# Side-chain changes at the interface of a nanobody and a GIY-YIG domain protein

A protein surface built from strands, helices and loops asks several things of a binder at once. Its nonpolar side chains need to be covered, its exposed backbone needs hydrogen-bond partners once water is displaced, and its charges need tolerable neighbours. The site considered here, on a GIY-YIG domain-containing protein from Flavobacteriales, posed all three problems to a nanobody. All structures and binding outcomes described below were computed, and none was measured.

Target sequence: MKPGFVYIMTNKNHTTLYTGVTSNLPKRVQQHKETYYEQSFTSRYKLYILVYWESFQEIGDAIFREKQIKAGSRQKKLDLINSINPEWRDLTGDIENIMDPF

Starting nanobody sequence: QVQLQESGGGLVQAGGSLRLSCTTSGFTFYFFAMSWFRQAPGEEREFVGAISWNGGTTDYADSVKGRFTISRDNAKNTFYLQMNSLKTEDTAVYYCAKLIGGEVAPSESAVDYWGQGTQVTVSS

Predicted starting complex, target first:
Amino acid sequence: MKPGFVYIMTNKNHTTLYTGVTSNLPKRVQQHKETYYEQSFTSRYKLYILVYWESFQEIGDAIFREKQIKAGSRQKKLDLINSINPEWRDLTGDIENIMDPF
Amino acid sequence: QVQLQESGGGLVQAGGSLRLSCTTSGFTFYFFAMSWFRQAPGEEREFVGAISWNGGTTDYADSVKGRFTISRDNAKNTFYLQMNSLKTEDTAVYYCAKLIGGEVAPSESAVDYWGQGTQVTVSS
Repeated sequence: MKPGFVYIMTNKNHTTLYTGVTSNLPKRVQQHKETYYEQSFTSRYKLYILVYWESFQEIGDAIFREKQIKAGSRQKKLDLINSINPEWRDLTGDIENIMDPF
Repeated sequence: QVQLQESGGGLVQAGGSLRLSCTTSGFTFYFFAMSWFRQAPGEEREFVGAISWNGGTTDYADSVKGRFTISRDNAKNTFYLQMNSLKTEDTAVYYCAKLIGGEVAPSESAVDYWGQGTQVTVSS
């Protein structure tokens, strides 16, 4: 079985939202952050703040959920973020060890 | 097949303590937040508390804050509720719940699977 994670990234001004799906959330978030620093002056989107995530037993369920979230309005994405992260903190620290159980 | 098995319920006098356990199987426990809910006779099911996937965040209903403590042991796939200073109004069926995600959310809409429940009765 392969786990899955749906997530939302944003820029520092919270103006652009990106929804993604991955089987390895810490690695994917780090990839977003590395791309930001390497392309900071030419990057069209500086999406390096993790503001939302959901975990799934099976990657297929996460893919389905990602499609639901992507099809939804911006307001629905804001509602999801505010339901668990009303302060819009960068959640990267919260998920750092999620792939490494004791 | 997801299984949530509550244990530790029973009869206790007011002012006493009780520890509930929820043993889990059939899913990767480590990836998910867990929650306790309770339902008294004739009442709607209410949030008691929750703990994030790694235990880094806890949340409690105001009515139990300071008296109840939630913890988890990810190595044993087990989730706990320590109830101290029990009151007669704590009498309810207590449900272990697996949440959809790894972050705390106090709503029933975030619950993926429910346990069967265990009765807690607090006598005066």

Residues are numbered sequentially along each chain, without an antibody numbering scheme. In the starting model, the nanobody's CDR1 loop lay across target F5, S55 to Q57 and the C-terminal tail. CDR2 met the region around target I98, and CDR3 reached target W53, S55 and I84. Each mutant was made from the best design so far, the incumbent, and ranked against it.

## W53R and G101L

This pair of changes was predicted to be deleterious. Binder W53 in CDR2 had rested against the target's own W53, as well as D94, I95, N97 and I98, and had hydrogen-bonded to the D94 backbone. Binder G101 in CDR3 had only grazed target E54 and S55. The mutant could not be placed reliably. Arginine may have suited the largely nonpolar patch poorly, but its effect could not be separated from that of the leucine.

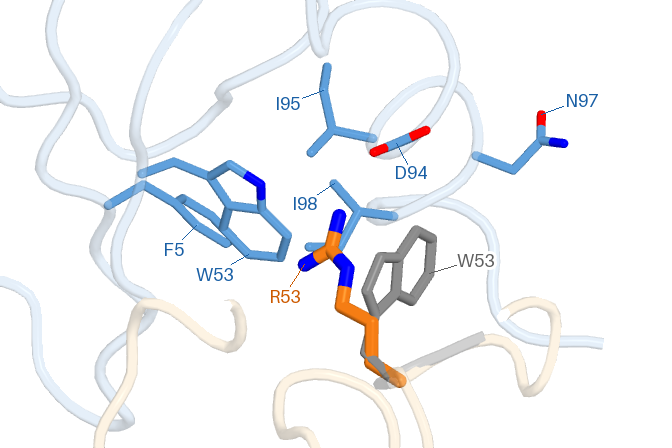
W53R laid onto the earlier pose, with the old side chain gray, the new one orange, and target residues including W53, D94 and I98 blue. Throughout, dashed lines are the polar contacts of just the one model drawn; the text follows the consensus of the predictions, so the two can differ.

## F27H

Histidine at CDR1 position 27 was also predicted to be deleterious. The phenylalanine had made only marginal contact with target Q57, yet the mutant had no dependable pose. So small a contact did not explain the result, although the ring may have helped to shape CDR1.

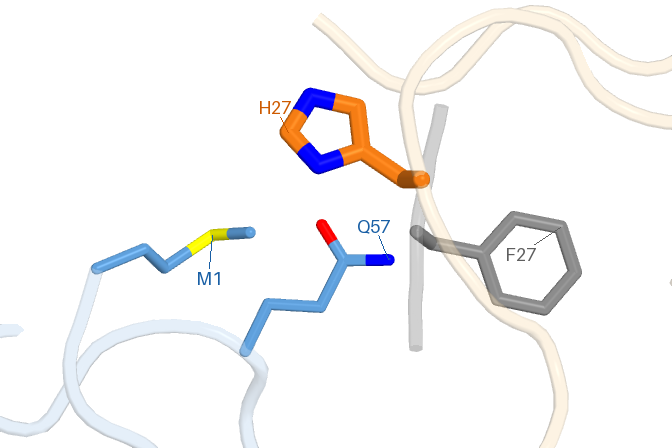
F27H beside target M1 and Q57.

## F31L and E103N

Together, these changes were predicted to be strongly beneficial, and the mutant became the incumbent. In CDR1, L31 kept the phenylalanine's packing against target F5 and I98 and its backbone hydrogen bond to S55, while giving up P3. In CDR3, N103 kept the glutamate's contacts with target W53 and I84, added a hydrogen bond to the W53 backbone, and removed a negative charge near target D94. Elsewhere, binder Y30 lost its bond to the target N97 backbone, and binder W53 stopped packing against D94. This comparison alone could not assign the gain to either change.

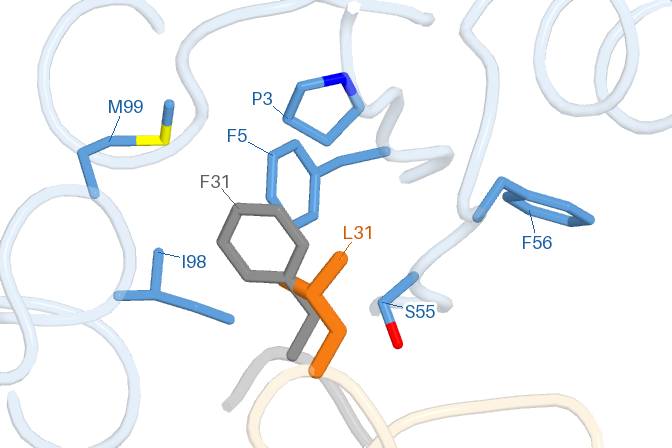
F31L among target residues including P3, F5, S55 and I98.

## Y30N

The prediction for Y30N in CDR1 was deleterious. The tyrosine had lain against P101 and F102 in the target's tail, whereas asparagine only brushed I98 and D100. Proline and phenylalanine offer good surfaces for an aromatic ring, and a short polar amide probably could not cover them.

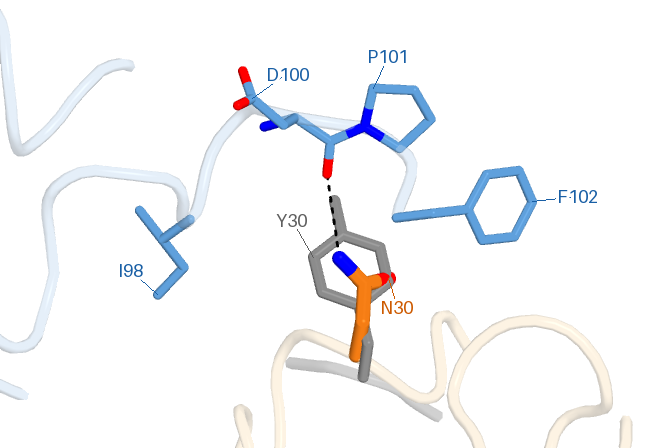
Y30N near target I98, D100, P101 and F102.

## F32M

Replacing CDR1 residue F32 with methionine was predicted to be strongly deleterious. Both side chains touched target S55, F56 and Q57. Nearby, binder T28 lost a hydrogen bond to Q57, and binder L31 gained contact with P3. These modest differences hardly accounted for the penalty, which suggested that a flat, rigid ring supported the interface better than a flexible chain.

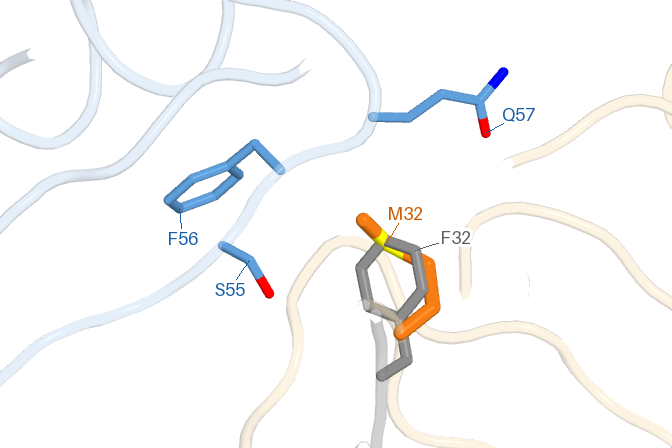
F32M against target S55, F56 and Q57.

## S107T

This CDR3 change was predicted to be neutral and was not carried forward. Neither serine nor threonine made a persistent contact with the target, so the added methyl group presumably had little to act on.

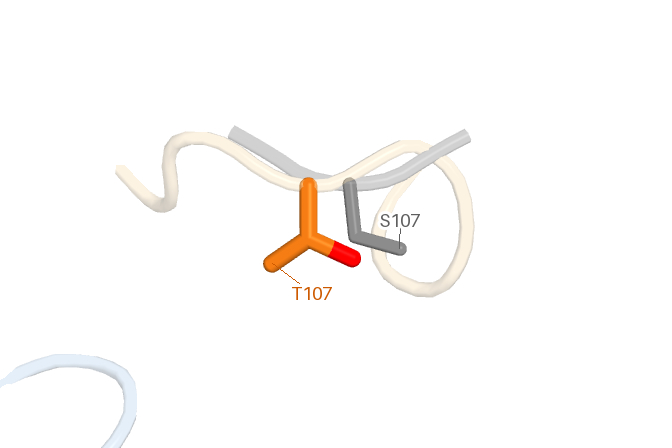
S107T, with no target residue close enough to be drawn.

## F32S

Serine at position 32 was predicted to be strongly deleterious. Without the ring that had covered target S55, F56 and Q57, the nanobody had no reliable placement. Taken with the methionine mutant, this pointed to a need for both the bulk and the shape of phenylalanine.

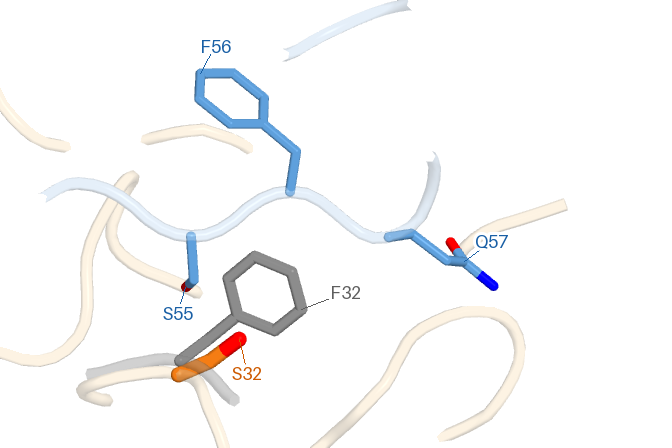
F32S with target S55, F56 and Q57.

## A110F

A110F was predicted to be beneficial and entered the incumbent. Alanine at this CDR3 position had made no lasting contact, but phenylalanine reached L80, S83 and I84 on a target helix. The likely source of the gain was the burial of nonpolar surface that a methyl group was too short to cover.

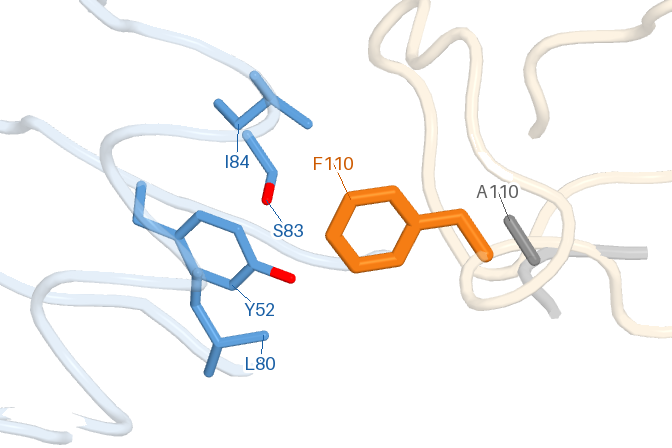
A110F beside target Y52, L80, S83 and I84.

## N103D

Aspartate at position 103 was predicted to be strongly deleterious. It still lay against target W53 and I84, but it lost the asparagine's hydrogen bonds to the W53 side chain and backbone and placed a negative charge near target D94. Aspartate closely matches asparagine in shape, yet its charged side chain cannot donate a hydrogen bond. A carboxylate held at the interface without a bonding partner was a plausible cause of the penalty.

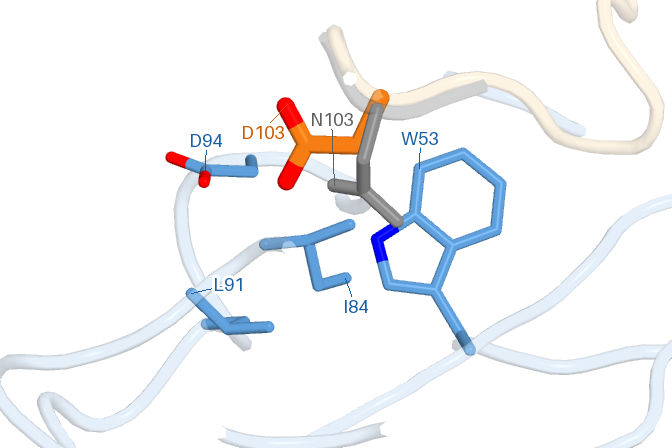
N103D among target W53, I84, L91 and D94.

## G102H

The CDR3 change G102H was predicted to be deleterious. The glycine backbone had hydrogen-bonded to target S55. Histidine instead bonded to the target W53 backbone and leaned on W53 and I84, with the nanobody in a different pose. The original arrangement may have had no room for a side chain, and the new contacts apparently did not compensate.

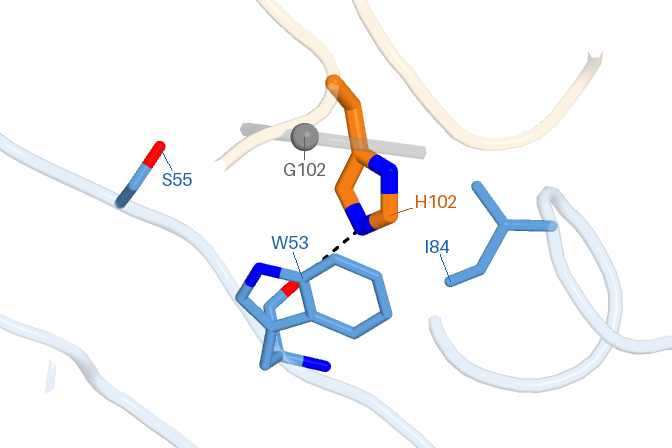
G102H near target W53, S55 and I84.

## I100R

Arginine at CDR3 position 100 was predicted to be beneficial, and this mutant became the incumbent. Isoleucine had scarcely reached target E54 and S55, whereas arginine packed along E54 and formed a salt bridge with it. The new positive charge also lay near target R65, but pairing with the glutamate appeared to outweigh any repulsion.

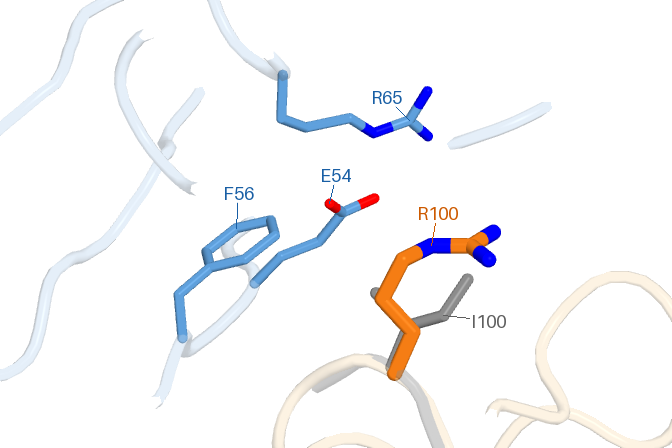
I100R with target E54, F56 and R65.

## F110T

For F110T, the predicted effect was strongly deleterious. In the incumbent, the phenylalanine had covered target Y52, S83 and I84, while threonine held no stable contact. The salt bridge from binder R100 to target E54 also disappeared, along with the arginine's proximity to R65. The ring may therefore have both buried surface and held CDR3 in position.

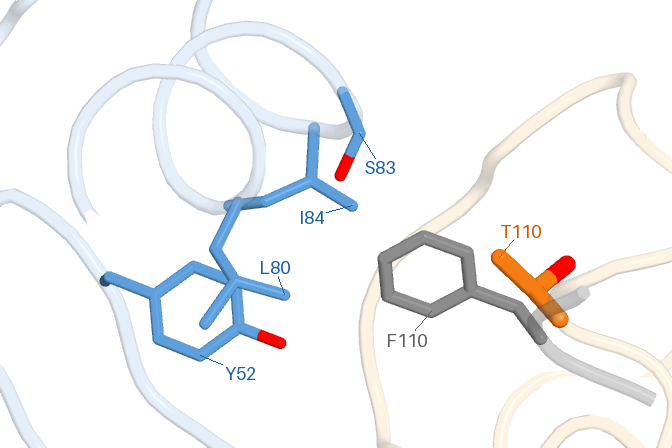
F110T beside target Y52, L80, S83 and I84.

## N103D and F110Y

This double mutant was predicted to be deleterious. Binder D103 kept a hydrogen bond to the target W53 side chain, but lost the W53 backbone bond and I84 contact and pressed against the like-charged D94. Binder Y110 now bonded to that backbone and retained target Y52 and I84, though not S83.

The rearrangement spread further. Binder R100 lost its salt bridge and gained a backbone-to-backbone bond with target S55, while binder A105 reached I84. Binder F32 parted from target F56, and framework residue N74 from target F102. The penalty was milder than for N103D alone, but the incumbents differed, so compensation by tyrosine remained uncertain.

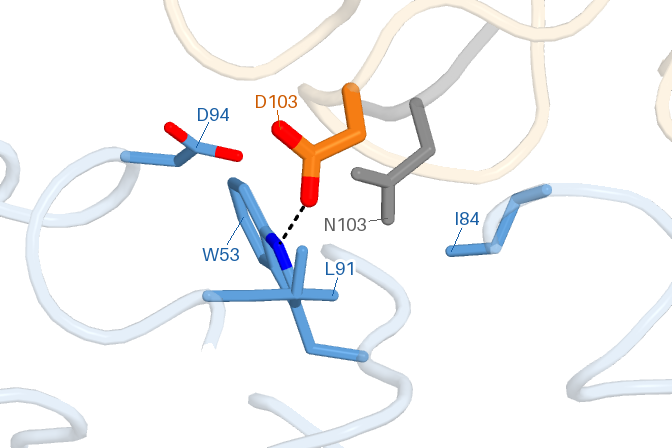
N103D in the double mutant, with target W53, I84, L91 and D94.

## G102A

Alanine at position 102 was predicted to be strongly deleterious. Where glycine had made its backbone bond to target S55, an added methyl group left the complex without a trustworthy pose. As with histidine, the inference was that this position needed either the small size or the backbone freedom of glycine.

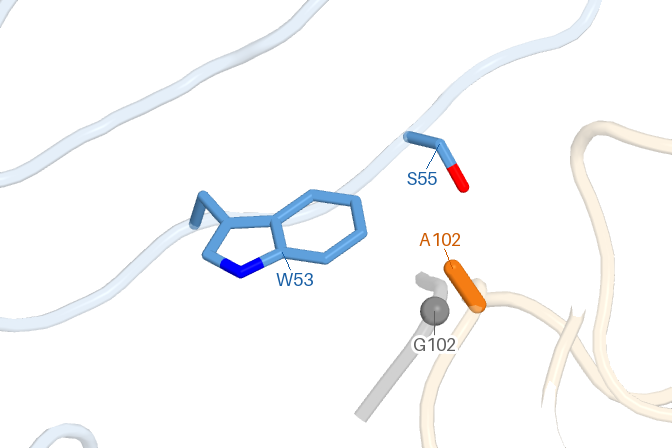
G102A next to target W53 and S55.

## N103E

Returning position 103 to glutamate was predicted to be neutral, and the incumbent kept asparagine. Glutamate lacked the bond to the target W53 backbone, but retained the bond to its side chain and touched W53, I84 and D94. A negative charge near D94 was thus tolerable, perhaps because glutamate's extra length allowed better bonding geometry than aspartate's. The result also hinted that F31L had supplied much of the earlier joint gain, although the surrounding sequence had since changed.

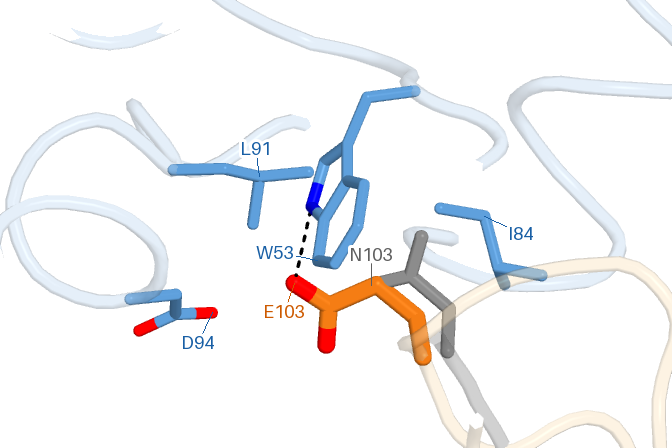
N103E among target W53, I84, L91 and D94.

## N103K and F110W

The combination was predicted to be strongly deleterious. Binder K103 formed a salt bridge with target D94 and lay against W53, I84 and L91, but it lost the hydrogen bonds to W53 and approached the positive target R89. Binder W110 kept target Y52 and I84 and exchanged S83 for E54. Either change could have been responsible, and a new salt bridge was no guarantee of a better design.

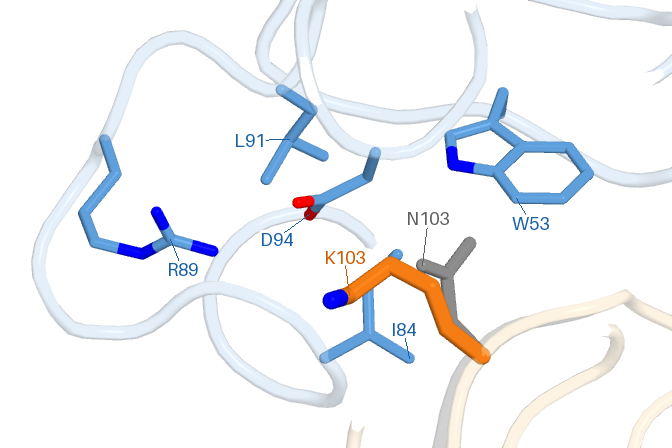
N103K with target W53, I84, R89, L91 and D94.

## L31G

Removing the side chain at position 31 was predicted to be strongly deleterious. Leucine had packed against target F5 and I98 and bonded through its backbone to S55, whereas glycine sustained none of these contacts. The pose shifted, and binder N74 left target F102. The leucine probably served as a hydrophobic anchor that also steadied the CDR1 backbone.

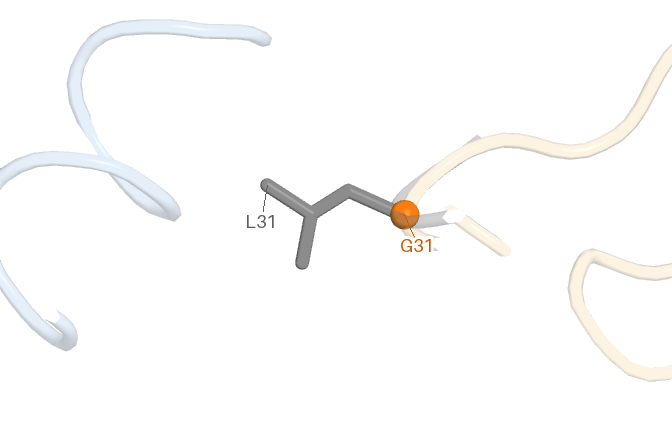
L31G, with the old binder laid onto the new pose and no target residue close enough to be drawn.

## Y30V and L31Y

These adjacent CDR1 changes were predicted to be deleterious. Binder V30 kept target P101 but no longer reached F102, which also lost its contact with binder N74. Binder Y31 preserved the S55 backbone bond and I98 packing, but touched target P3 in place of F5. Reduced cover of the tail and a poorer fit near F5 were both plausible causes, and the mutant did not distinguish them.

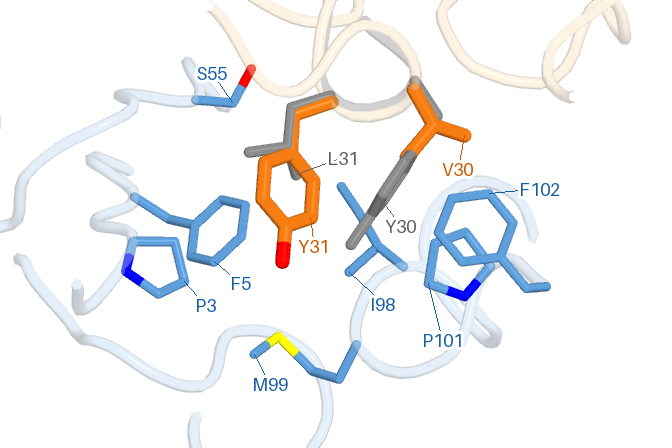
L31Y and Y30V with target residues including P3, F5, I98, P101 and F102.

## The design combining F31L, I100R, E103N and A110F

The best design of the series carried these four changes. It ranked far above the starting nanobody, and its interface was predicted with confidence.

Final nanobody sequence: QVQLQESGGGLVQAGGSLRLSCTTSGFTFYLFAMSWFRQAPGEEREFVGAISWNGGTTDYADSVKGRFTISRDNAKNTFYLQMNSLKTEDTAVYYCAKLRGGNVAPSESFVDYWGQGTQVTVSS

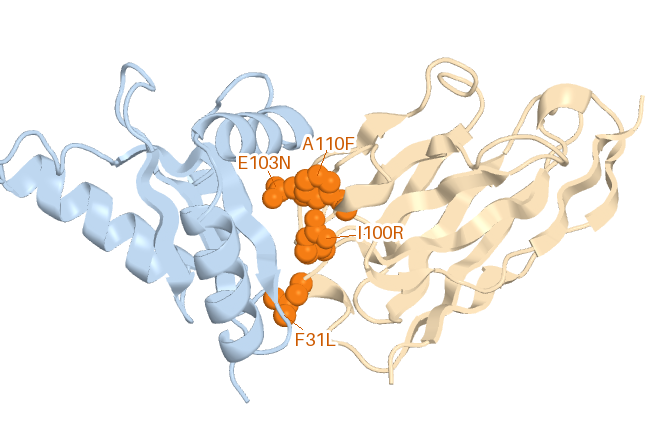
The whole final complex, with the target pale blue, the binder pale orange and the side chains that differ from the start shown as orange spheres.

The predictions favored a binder that covered several nonpolar patches while hydrogen-bonding to the target between W53 and Q57. In CDR1, this meant tyrosine at 30 against target P101 and F102, leucine at 31 against F5 and I98, and phenylalanine at 32 over S55 and F56. Binder F27 was better retained despite its marginal contact. Binder T28, W53 and N74 also contacted the target, although none was changed alone.

In CDR3, the predictions favored arginine at 100 to pair with target E54, glycine at 102 for the backbone bond to S55, and phenylalanine at 110 to cover Y52, S83 and I84. Position 103 accepted asparagine or glutamate, each hydrogen-bonded to target W53. The changes to avoid, by the same predictions, were small side chains at binder positions 30, 31 and 110, loss of the ring at 32, added bulk at 102, and aspartate at 103.